# Mutating a minibinder against a HicB family antitoxin

A tryptophan presents its broad ring from a β-strand of the target, a HicB family antitoxin of a type II toxin-antitoxin system. The site also includes a strand edge available for pairing and a helix bearing both hydrophobic and polar side chains. All structures and binding outcomes here are computed, not measured.

Target sequence: MLVKITAIIQKEEDWYVAKCIENNVASQGKTIEDAISNLTEAVQLYYEDDDAIIENHQTLITTLEVAI

Starting binder, 79 residues: PSAAERGEALVRRRAAEHVPDYALRIYAKPHGDKVFVFVDLLDPENPATMVFALGEDLSLWREDARAFMGILRRELARR

Folding the sequences together gives this model.
Amino acid sequence: MLVKITAIIQKEEDWYVAKCIENNVASQGKTIEDAISNLTEAVQLYYEDDDAIIENHQTLITTLEVAI
Amino acid sequence: PSAAERGEALVRRRAAEHVPDYALRIYAKPHGDKVFVFVDLLDPENPATMVFALGEDLSLWREDARAFMGILRRELARR
């Protein structure tokens, strides 16, 4: 079964951190591609957990500029 | 001990050193040629999971242990 997730990727020092916003699972890699691959495998393993909860929410992403 | 057991113990030791104030559940699952170490924040109001993907020989961890704990600390603090 295929499940769509939303990944946000941020560079932290020499690593990329990819985070699935639907279940708050995060993983890392030396490249963006590795971070995505590792996150994908991590999420697959996460859903094998009997306690994992599958949520089906609409996700919308935008960016804003705010004067501070 | 298996690679999964070694990876779990390593991450548990480093988490105790760098993020001792968080209640964490730490366990590992082998998958392919990697070990995935799950670090679950035990906060019912703000649950989170950080998963470290390590090679079976744990070589990536040795190279960047401080950076990995920095990543973990930042993810836990975003709660």

The binder's third strand pairs with the target backbone at Asn24 and Ala26. Its first two strands cover the target helix around Leu45, and its second helix lies across target Trp15. Each mutant alters the running best binder, initially this starting design, and is compared with it.

## Mutant 1

What does Arg74Lys, in the binder's second helix, do?

Result: Predicted binding is essentially unchanged, and the starting design stays. Lysine rests against target Glu12 and forms a salt bridge with it just as arginine does, so either positive side chain seems to serve.

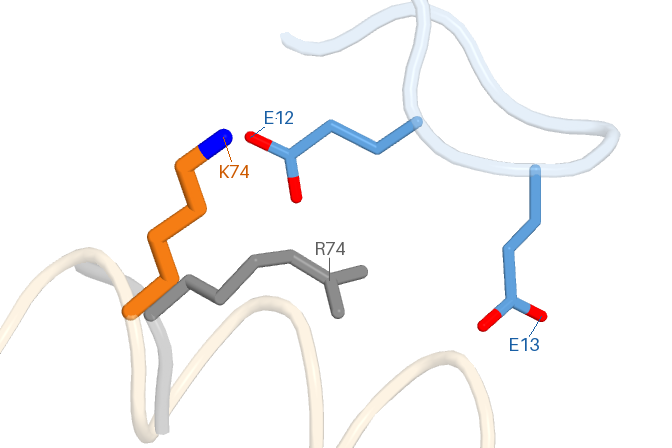
Arg74Lys, with the old side chain in gray, the new one in orange, and target Glu12 and Glu13 in blue. Each close-up shows one of several predicted models, with close polar atoms joined by dashes; the description keeps to bonds found in a majority of the models.

## Mutant 2

How does Phe68Gln, in the same helix, fare?

Result: Predicted binding is improved, making this the running best. Phenylalanine lies against target Trp15 and Gln28, while glutamine keeps the Trp15 contact and hydrogen-bonds to Gln28. Binder Phe52 also settles against Gln28, although binder Ala53 loses its backbone bond to that residue. A slimmer, more flexible side chain may fit this partly polar spot better.

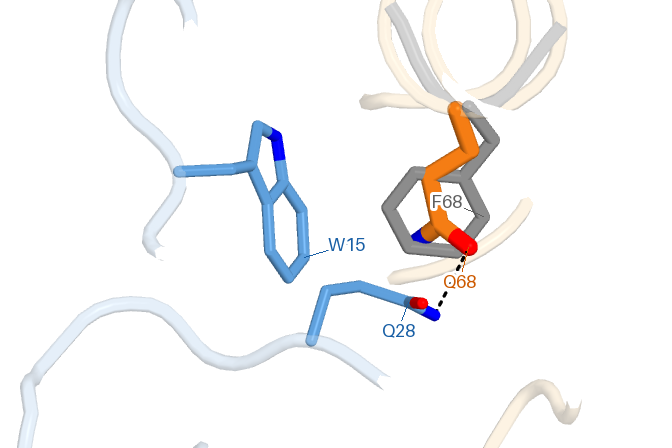
Phe68Gln beside target Trp15 and Gln28.

## Mutant 3

What follows from Asp43Glu in a loop and Phe52Leu in the third strand?

Result: Computed binding goes down, so neither is kept. Position 43 has no stable target contact in either form. The smaller leucine only grazes target Gln28, and binder Glu75 loses its salt bridge to target Lys19. Poorer packing at 52 is plausible, but the mutations are not tested separately.

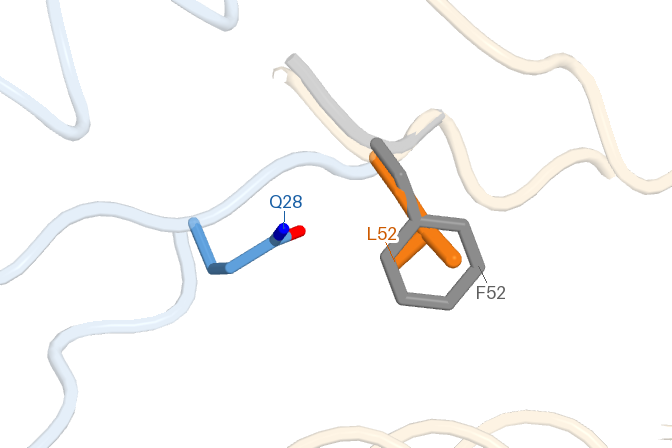
Phe52Leu beside target Gln28.

## Mutant 4

What happens with Phe38Tyr in the second strand and Val51Leu in the third?

Result: The mutant ranks far lower and is dropped. In the running best, Phe38 contacts target Leu45 and Tyr46, while Val51 pairs with the backbone of target Ala26 and touches Ala42. The mutant cannot be placed reliably on the target, so its contacts are unknown. Either enlarged side chain might crowd the target helix.

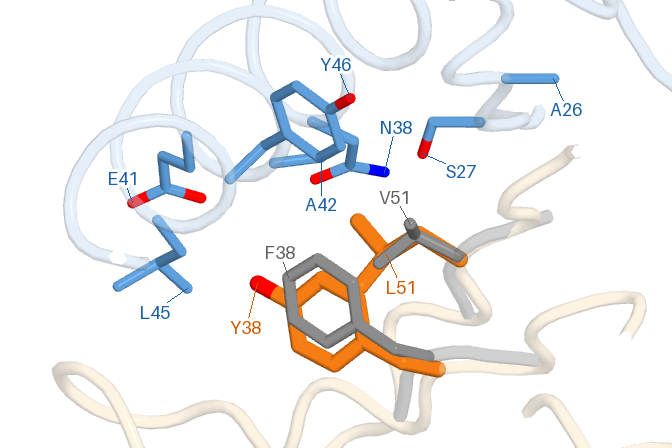
Val51Leu and Phe38Tyr with target Ala26, Ser27, Asn38, Glu41, Ala42, Leu45 and Tyr46.

## Mutant 5

How does Phe38Trp fare alongside the reversion Gln68Phe?

Result: The pair is predicted to destabilize the complex and is not kept. Tryptophan reaches target Val25, Ala42 and Tyr46 but leaves Leu45, which also loses its contacts with binder Lys29. Phe68 gives up the hydrogen bond to target Gln28. Because the reversion undoes an earlier gain, the tryptophan's own effect is uncertain.

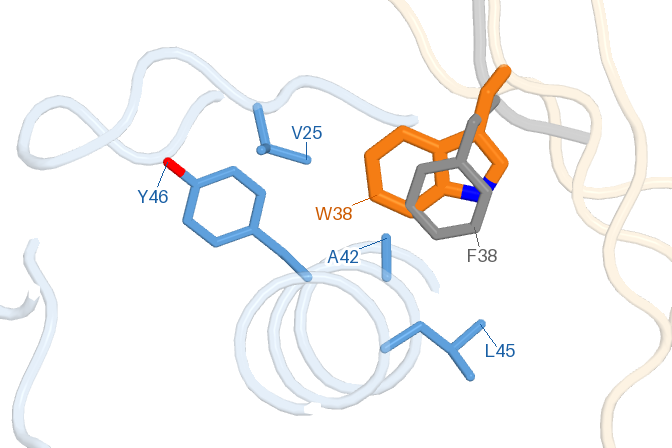
Phe38Trp among target Val25, Ala42, Leu45 and Tyr46.

## Mutant 6

Does Arg78Lys, near the end of the second helix, matter?

Result: Computed binding holds about level, and Arg78 stays. In the running best, arginine forms a salt bridge with target Glu12, whereas lysine only brushes Gln10 and Glu12. The bridge appears dispensable, perhaps because binder Arg74 also pairs with that glutamate.

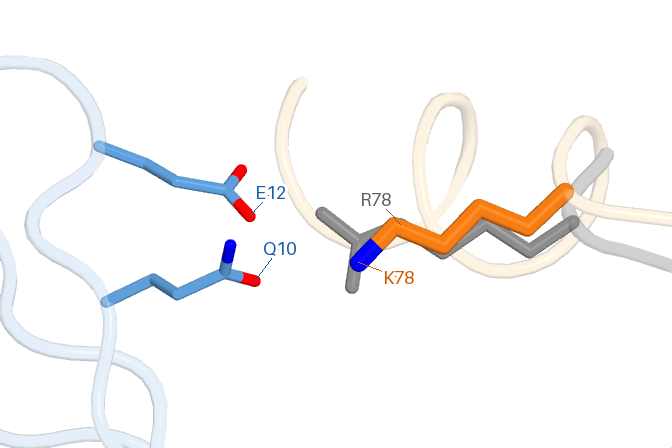
Arg78Lys near target Gln10 and Glu12.

## Mutant 7

What is the effect of Gln68Met?

Result: It ranks about the same, so glutamine remains. Methionine contacts target Trp15 and Gln28 without glutamine's hydrogen bond. This suggests that glutamine's advantage over phenylalanine comes more from a flexible, slender shape than from that bond.

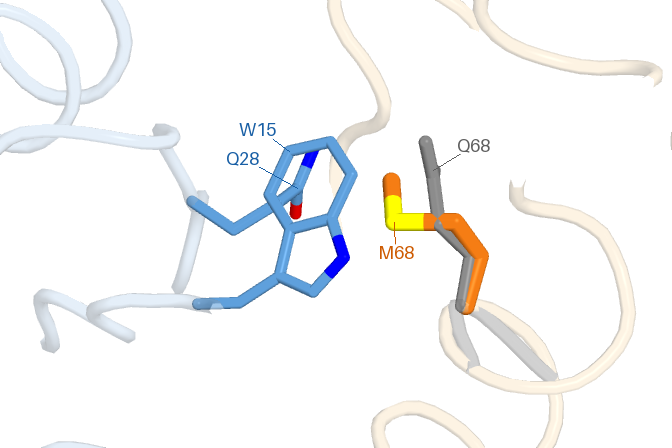
Gln68Met beside target Trp15 and Gln28.

## Mutant 8

What comes of Arg14Leu in the first helix with Leu41Ile in the second strand?

Result: Computed binding goes up, and both enter the running best. Neither position holds a target contact before or after. Elsewhere, binder Lys29 gains a salt bridge to target Glu48, Pro47 a backbone hydrogen bond to target Asn24, and Ala67 a contact with target Trp15. Binder Gln68 and Glu75 lose polar links to target Gln28 and Lys19, respectively. A subtle adjustment of the binder's fold could be responsible, though neither mutation can be credited alone.

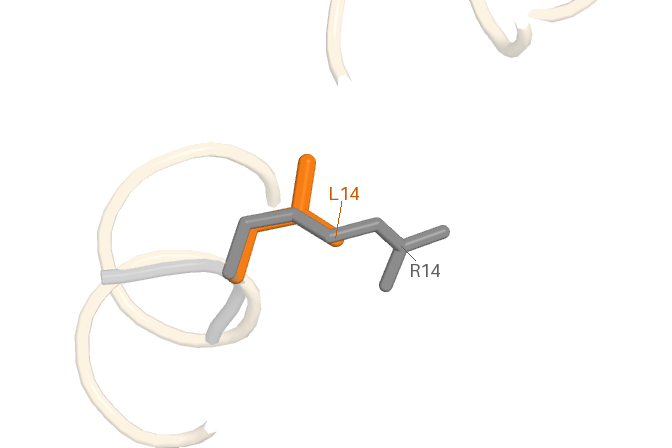
Arg14Leu, with no target residue close enough to draw.

## Mutant 9

How do Lys34Arg in the second strand and Arg74Val fare together?

Result: Predicted binding hardly moves, and neither is adopted. Arg34 keeps the hydrogen bond to target Asn38 but lacks lysine's salt bridge to Glu41. The short, uncharged Val74 scarcely reaches target Glu12. Both lost bridges may contribute little, as is common where water competes for charges.

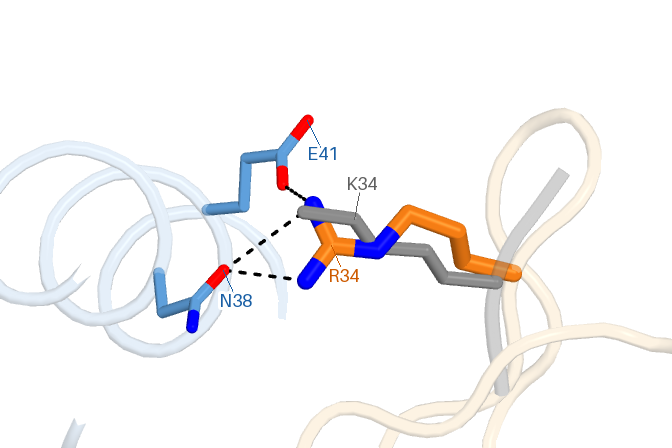
Lys34Arg beside target Asn38 and Glu41.

## Mutant 10

What does His31Asn, in the first strand, do?

Result: The ranking is about level, and histidine stays. Its ring rests on target Glu41 and Leu45, while asparagine hydrogen-bonds to Glu41 and still touches Leu45. A smaller polar side chain apparently covers this mixed surface about as well.

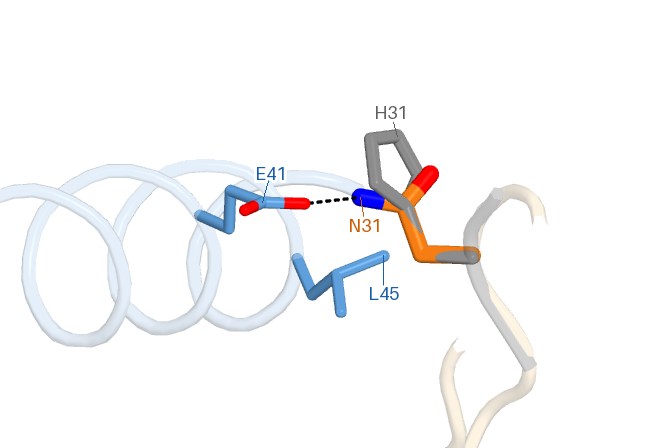
His31Asn beside target Glu41 and Leu45.

## Mutant 11

What happens when Arg78Met removes a positive charge?

Result: Predicted binding is effectively unchanged, and the running best stands. Arg78 only skims target Glu12 in this background, and methionine makes no lasting contact. As with lysine, the position seems peripheral.

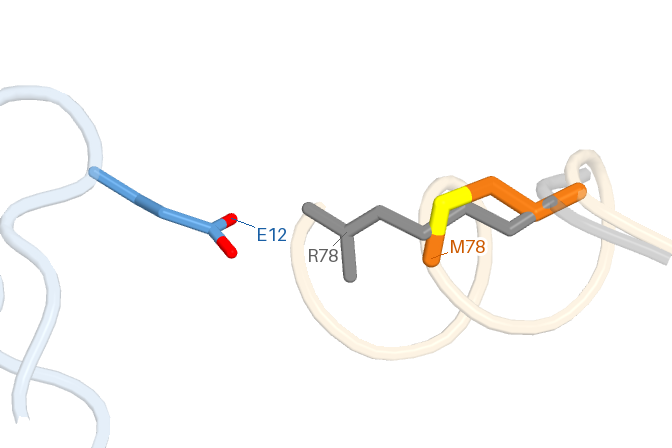
Arg78Met near target Glu12.

## Mutant 12

What do the loop mutations Asp21Gly and Asn46Asp do together?

Result: Computed binding stays about the same, and neither is carried forward. Position 21 has no stable target contact either way, and position 46 loses only a glancing one with target Asn24. Binder Lys29 gains a salt bridge to target Asp49 and His31 a hydrogen bond to target Glu41, with no evident net benefit.

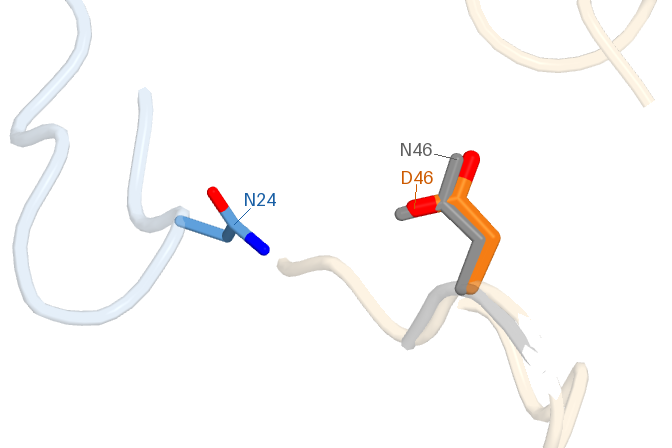
Asn46Asp near target Asn24.

## Mutant 13

How do Leu58Glu and Asp64Trp, both in the second helix, fare?

Result: They are predicted to stabilize the complex and join the running best. Position 58 makes no steady contact in either form. Asp64 touches target Trp15 and forms a salt bridge with Lys30; tryptophan gives up the bridge and sets a large aromatic surface against Trp15. Binder Lys29, His31 and Phe36 also gain contacts with target Asp49, Glu41 and Asn38, respectively. Packing between the tryptophans is a likely explanation, although no mutant isolates it.

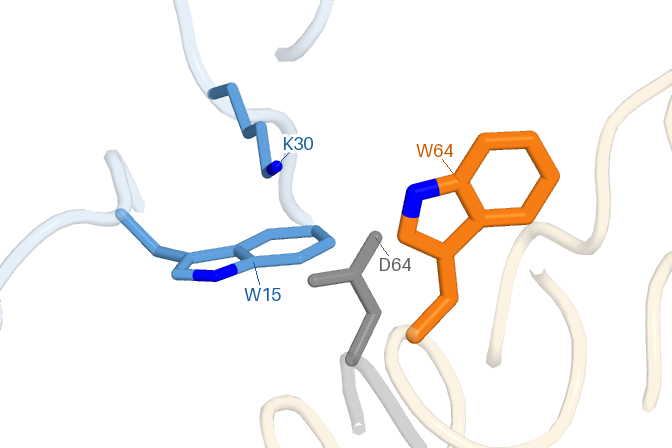
Asp64Trp beside target Trp15 and Lys30.

## Mutant 14

What follows from Val51Ala with Glu63Asp in the second helix?

Result: The mutant ranks about equally and is not adopted. Alanine loses valine's contact with target Ala42 but keeps the backbone hydrogen bonds to Ala26, Ser27 and Gln28. Binder Phe36 now touches Ala42, possibly compensating. Asp63 gives up only a faint contact with target Lys30. The backbone at 51 seems to matter more than valine's bulk.

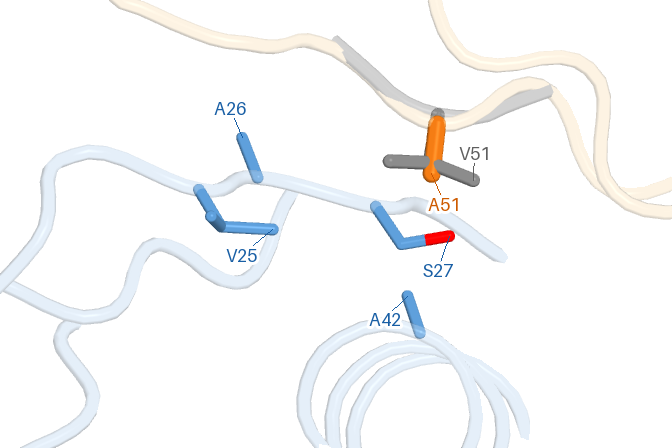
Val51Ala with target Val25, Ala26, Ser27 and Ala42.

## Mutant 15

What does Asp21Gly do on its own?

Result: Predicted binding is reduced, so Asp21 stays. Neither residue holds a target contact, leaving no direct explanation. Binder Val51 and Gln68 lose the hydrogen bonds they make to target Gln28 in the running best, perhaps through a looser fold. Mutant 12 tolerates the same mutation, but alongside Asn46Asp and in an earlier background, so context appears to matter.

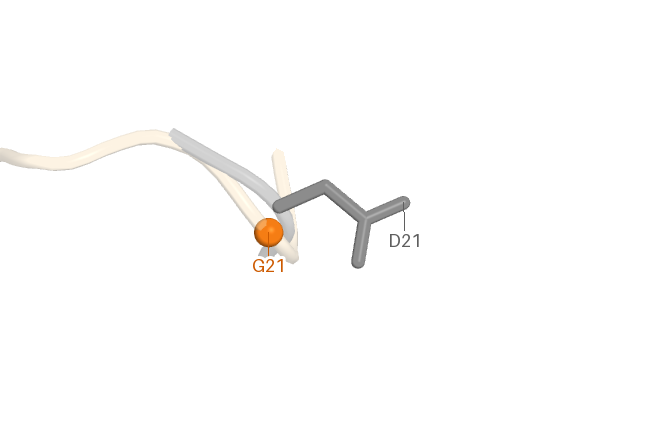
Asp21Gly, with no target residue near enough to show.

## Mutant 16

What happens with Thr49Ile in the third strand and Ile71Glu in the second helix?

Result: Computed binding goes down sharply, and both are discarded. Thr49 pairs with the backbone of target Asn24 and Ala26 and touches Val25; isoleucine loses that pairing and meets Tyr46 instead. Ile71 covers target Trp15, Val17 and Gln28, whereas glutamate keeps only Val17 and brings a negative charge near Glu12. Disrupted strand pairing, lost packing and repulsion could all contribute.

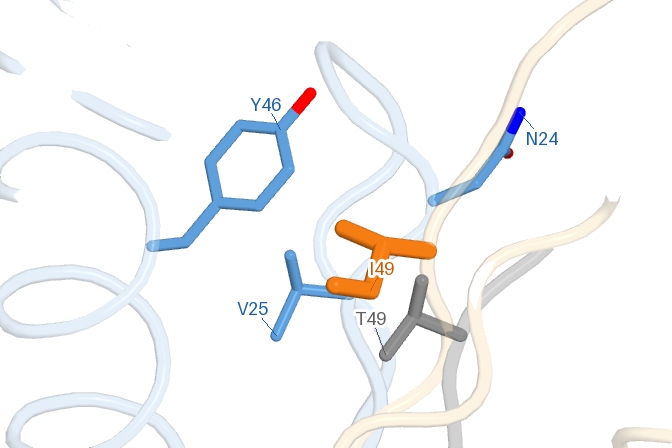
Thr49Ile with target Asn24, Val25 and Tyr46.

## Mutant 17

How does Phe52Thr combine with Arg74Asn?

Result: Predicted binding shows little change, and the running best is retained. Phe52 by now only grazes target Gln28, while threonine hydrogen-bonds to it. Asn74 replaces salt bridges to target Glu12 and Glu13 with a hydrogen bond to Glu12. Gains and losses may cancel, or each may be small.

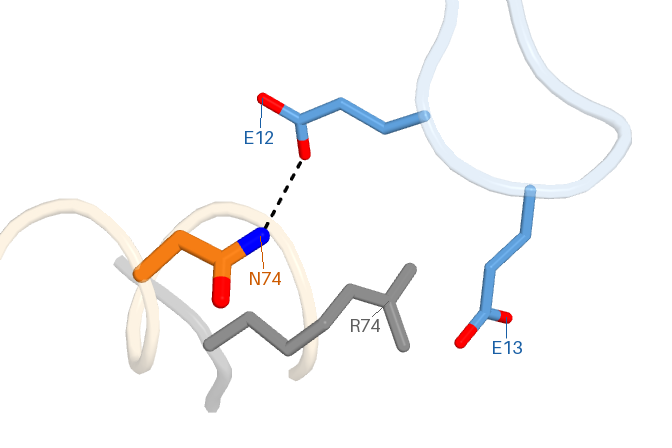
Arg74Asn near target Glu12 and Glu13.

## Mutant 18

What if His31Asn comes with Ala48Gly in the third strand?

Result: Computed binding is about the same, and neither is kept. Asn31 preserves the hydrogen bond to target Glu41 and the contact with Leu45. Glycine loses most of alanine's contact with target Asn24, and binder Pro47 loses its backbone bond there, suggesting that neither interaction is essential.

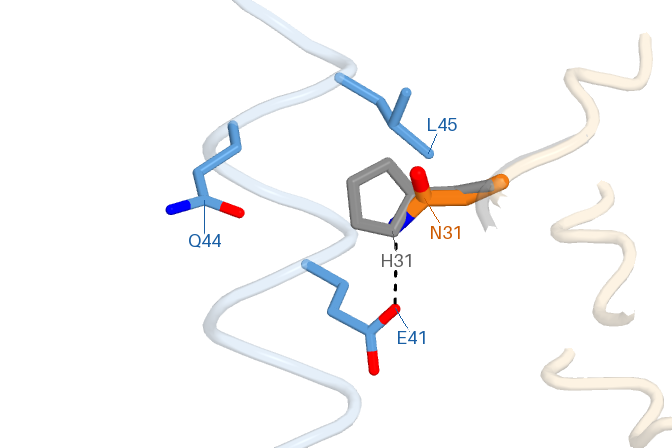
His31Asn with target Glu41, Gln44 and Leu45.

## Mutant 19

What comes of His31Trp with Ala67Tyr in the second helix?

Result: The mutant ranks lower and is set aside. Trp31 spreads over target Glu41, Gln44 and Leu45 but loses histidine's hydrogen bond to Glu41. Tyr67 contacts target Trp15, as alanine already does. Binder Lys34 loses its bond to target Asn38, but Mutant 18 tolerates that loss. The missing Glu41 bond or the bulk of either ring may be to blame.

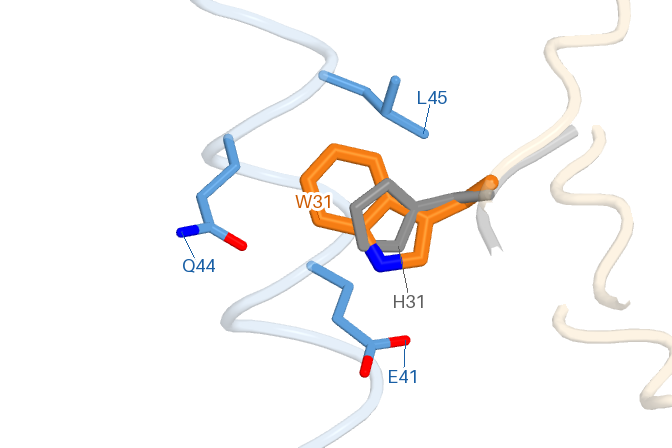
His31Trp with target Glu41, Gln44 and Leu45.

## The overall best design

Mutant 13 is the best of the series and ranks far higher than the start in predicted binding. It carries Arg14Leu, Leu41Ile, Leu58Glu, Asp64Trp and Phe68Gln.

Final sequence: PSAAERGEALVRRLAAEHVPDYALRIYAKPHGDKVFVFVDILDPENPATMVFALGEDESLWREWARAQMGILRRELARR

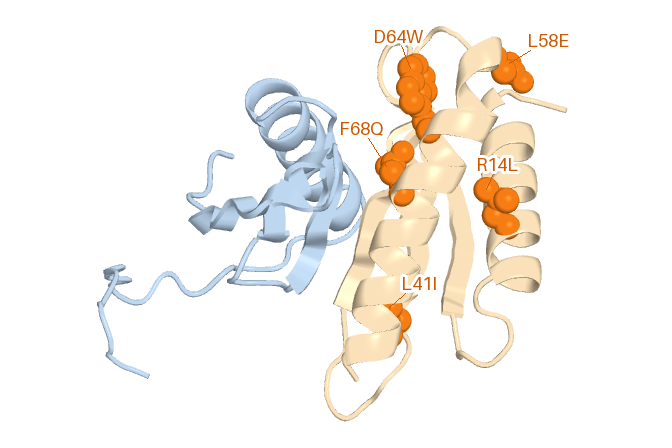
The final complex, with the target pale blue, the binder pale orange, and side chains that differ from the start as orange spheres.

## What this target wants from a binder

The predictions favor backbone pairing of binder positions 49 and 51 with target Asn24 and Ala26, using threonine at 49 and valine or alanine at 51. Binder Phe36 and Phe38 cover the target helix, flanked by Lys29 and a modest hydrogen-bonding residue, histidine or asparagine, at 31.

Around target Trp15, the favored binder has tryptophan at 64, alanine at 67, flexible glutamine or methionine at 68, and hydrophobic isoleucine at 71. Salt bridges from binder positions 34, 74 and 78 appear optional, whereas positions without target contact can still matter.

The predictions disfavor phenylalanine at 68 and, as a lone mutation, glycine at 21. With less certainty, because the evidence comes from paired mutations, they also disfavor larger side chains at 31, 38, 51 and 67, leucine at 52, isoleucine at 49, and a negative charge at 71 beside target Glu12.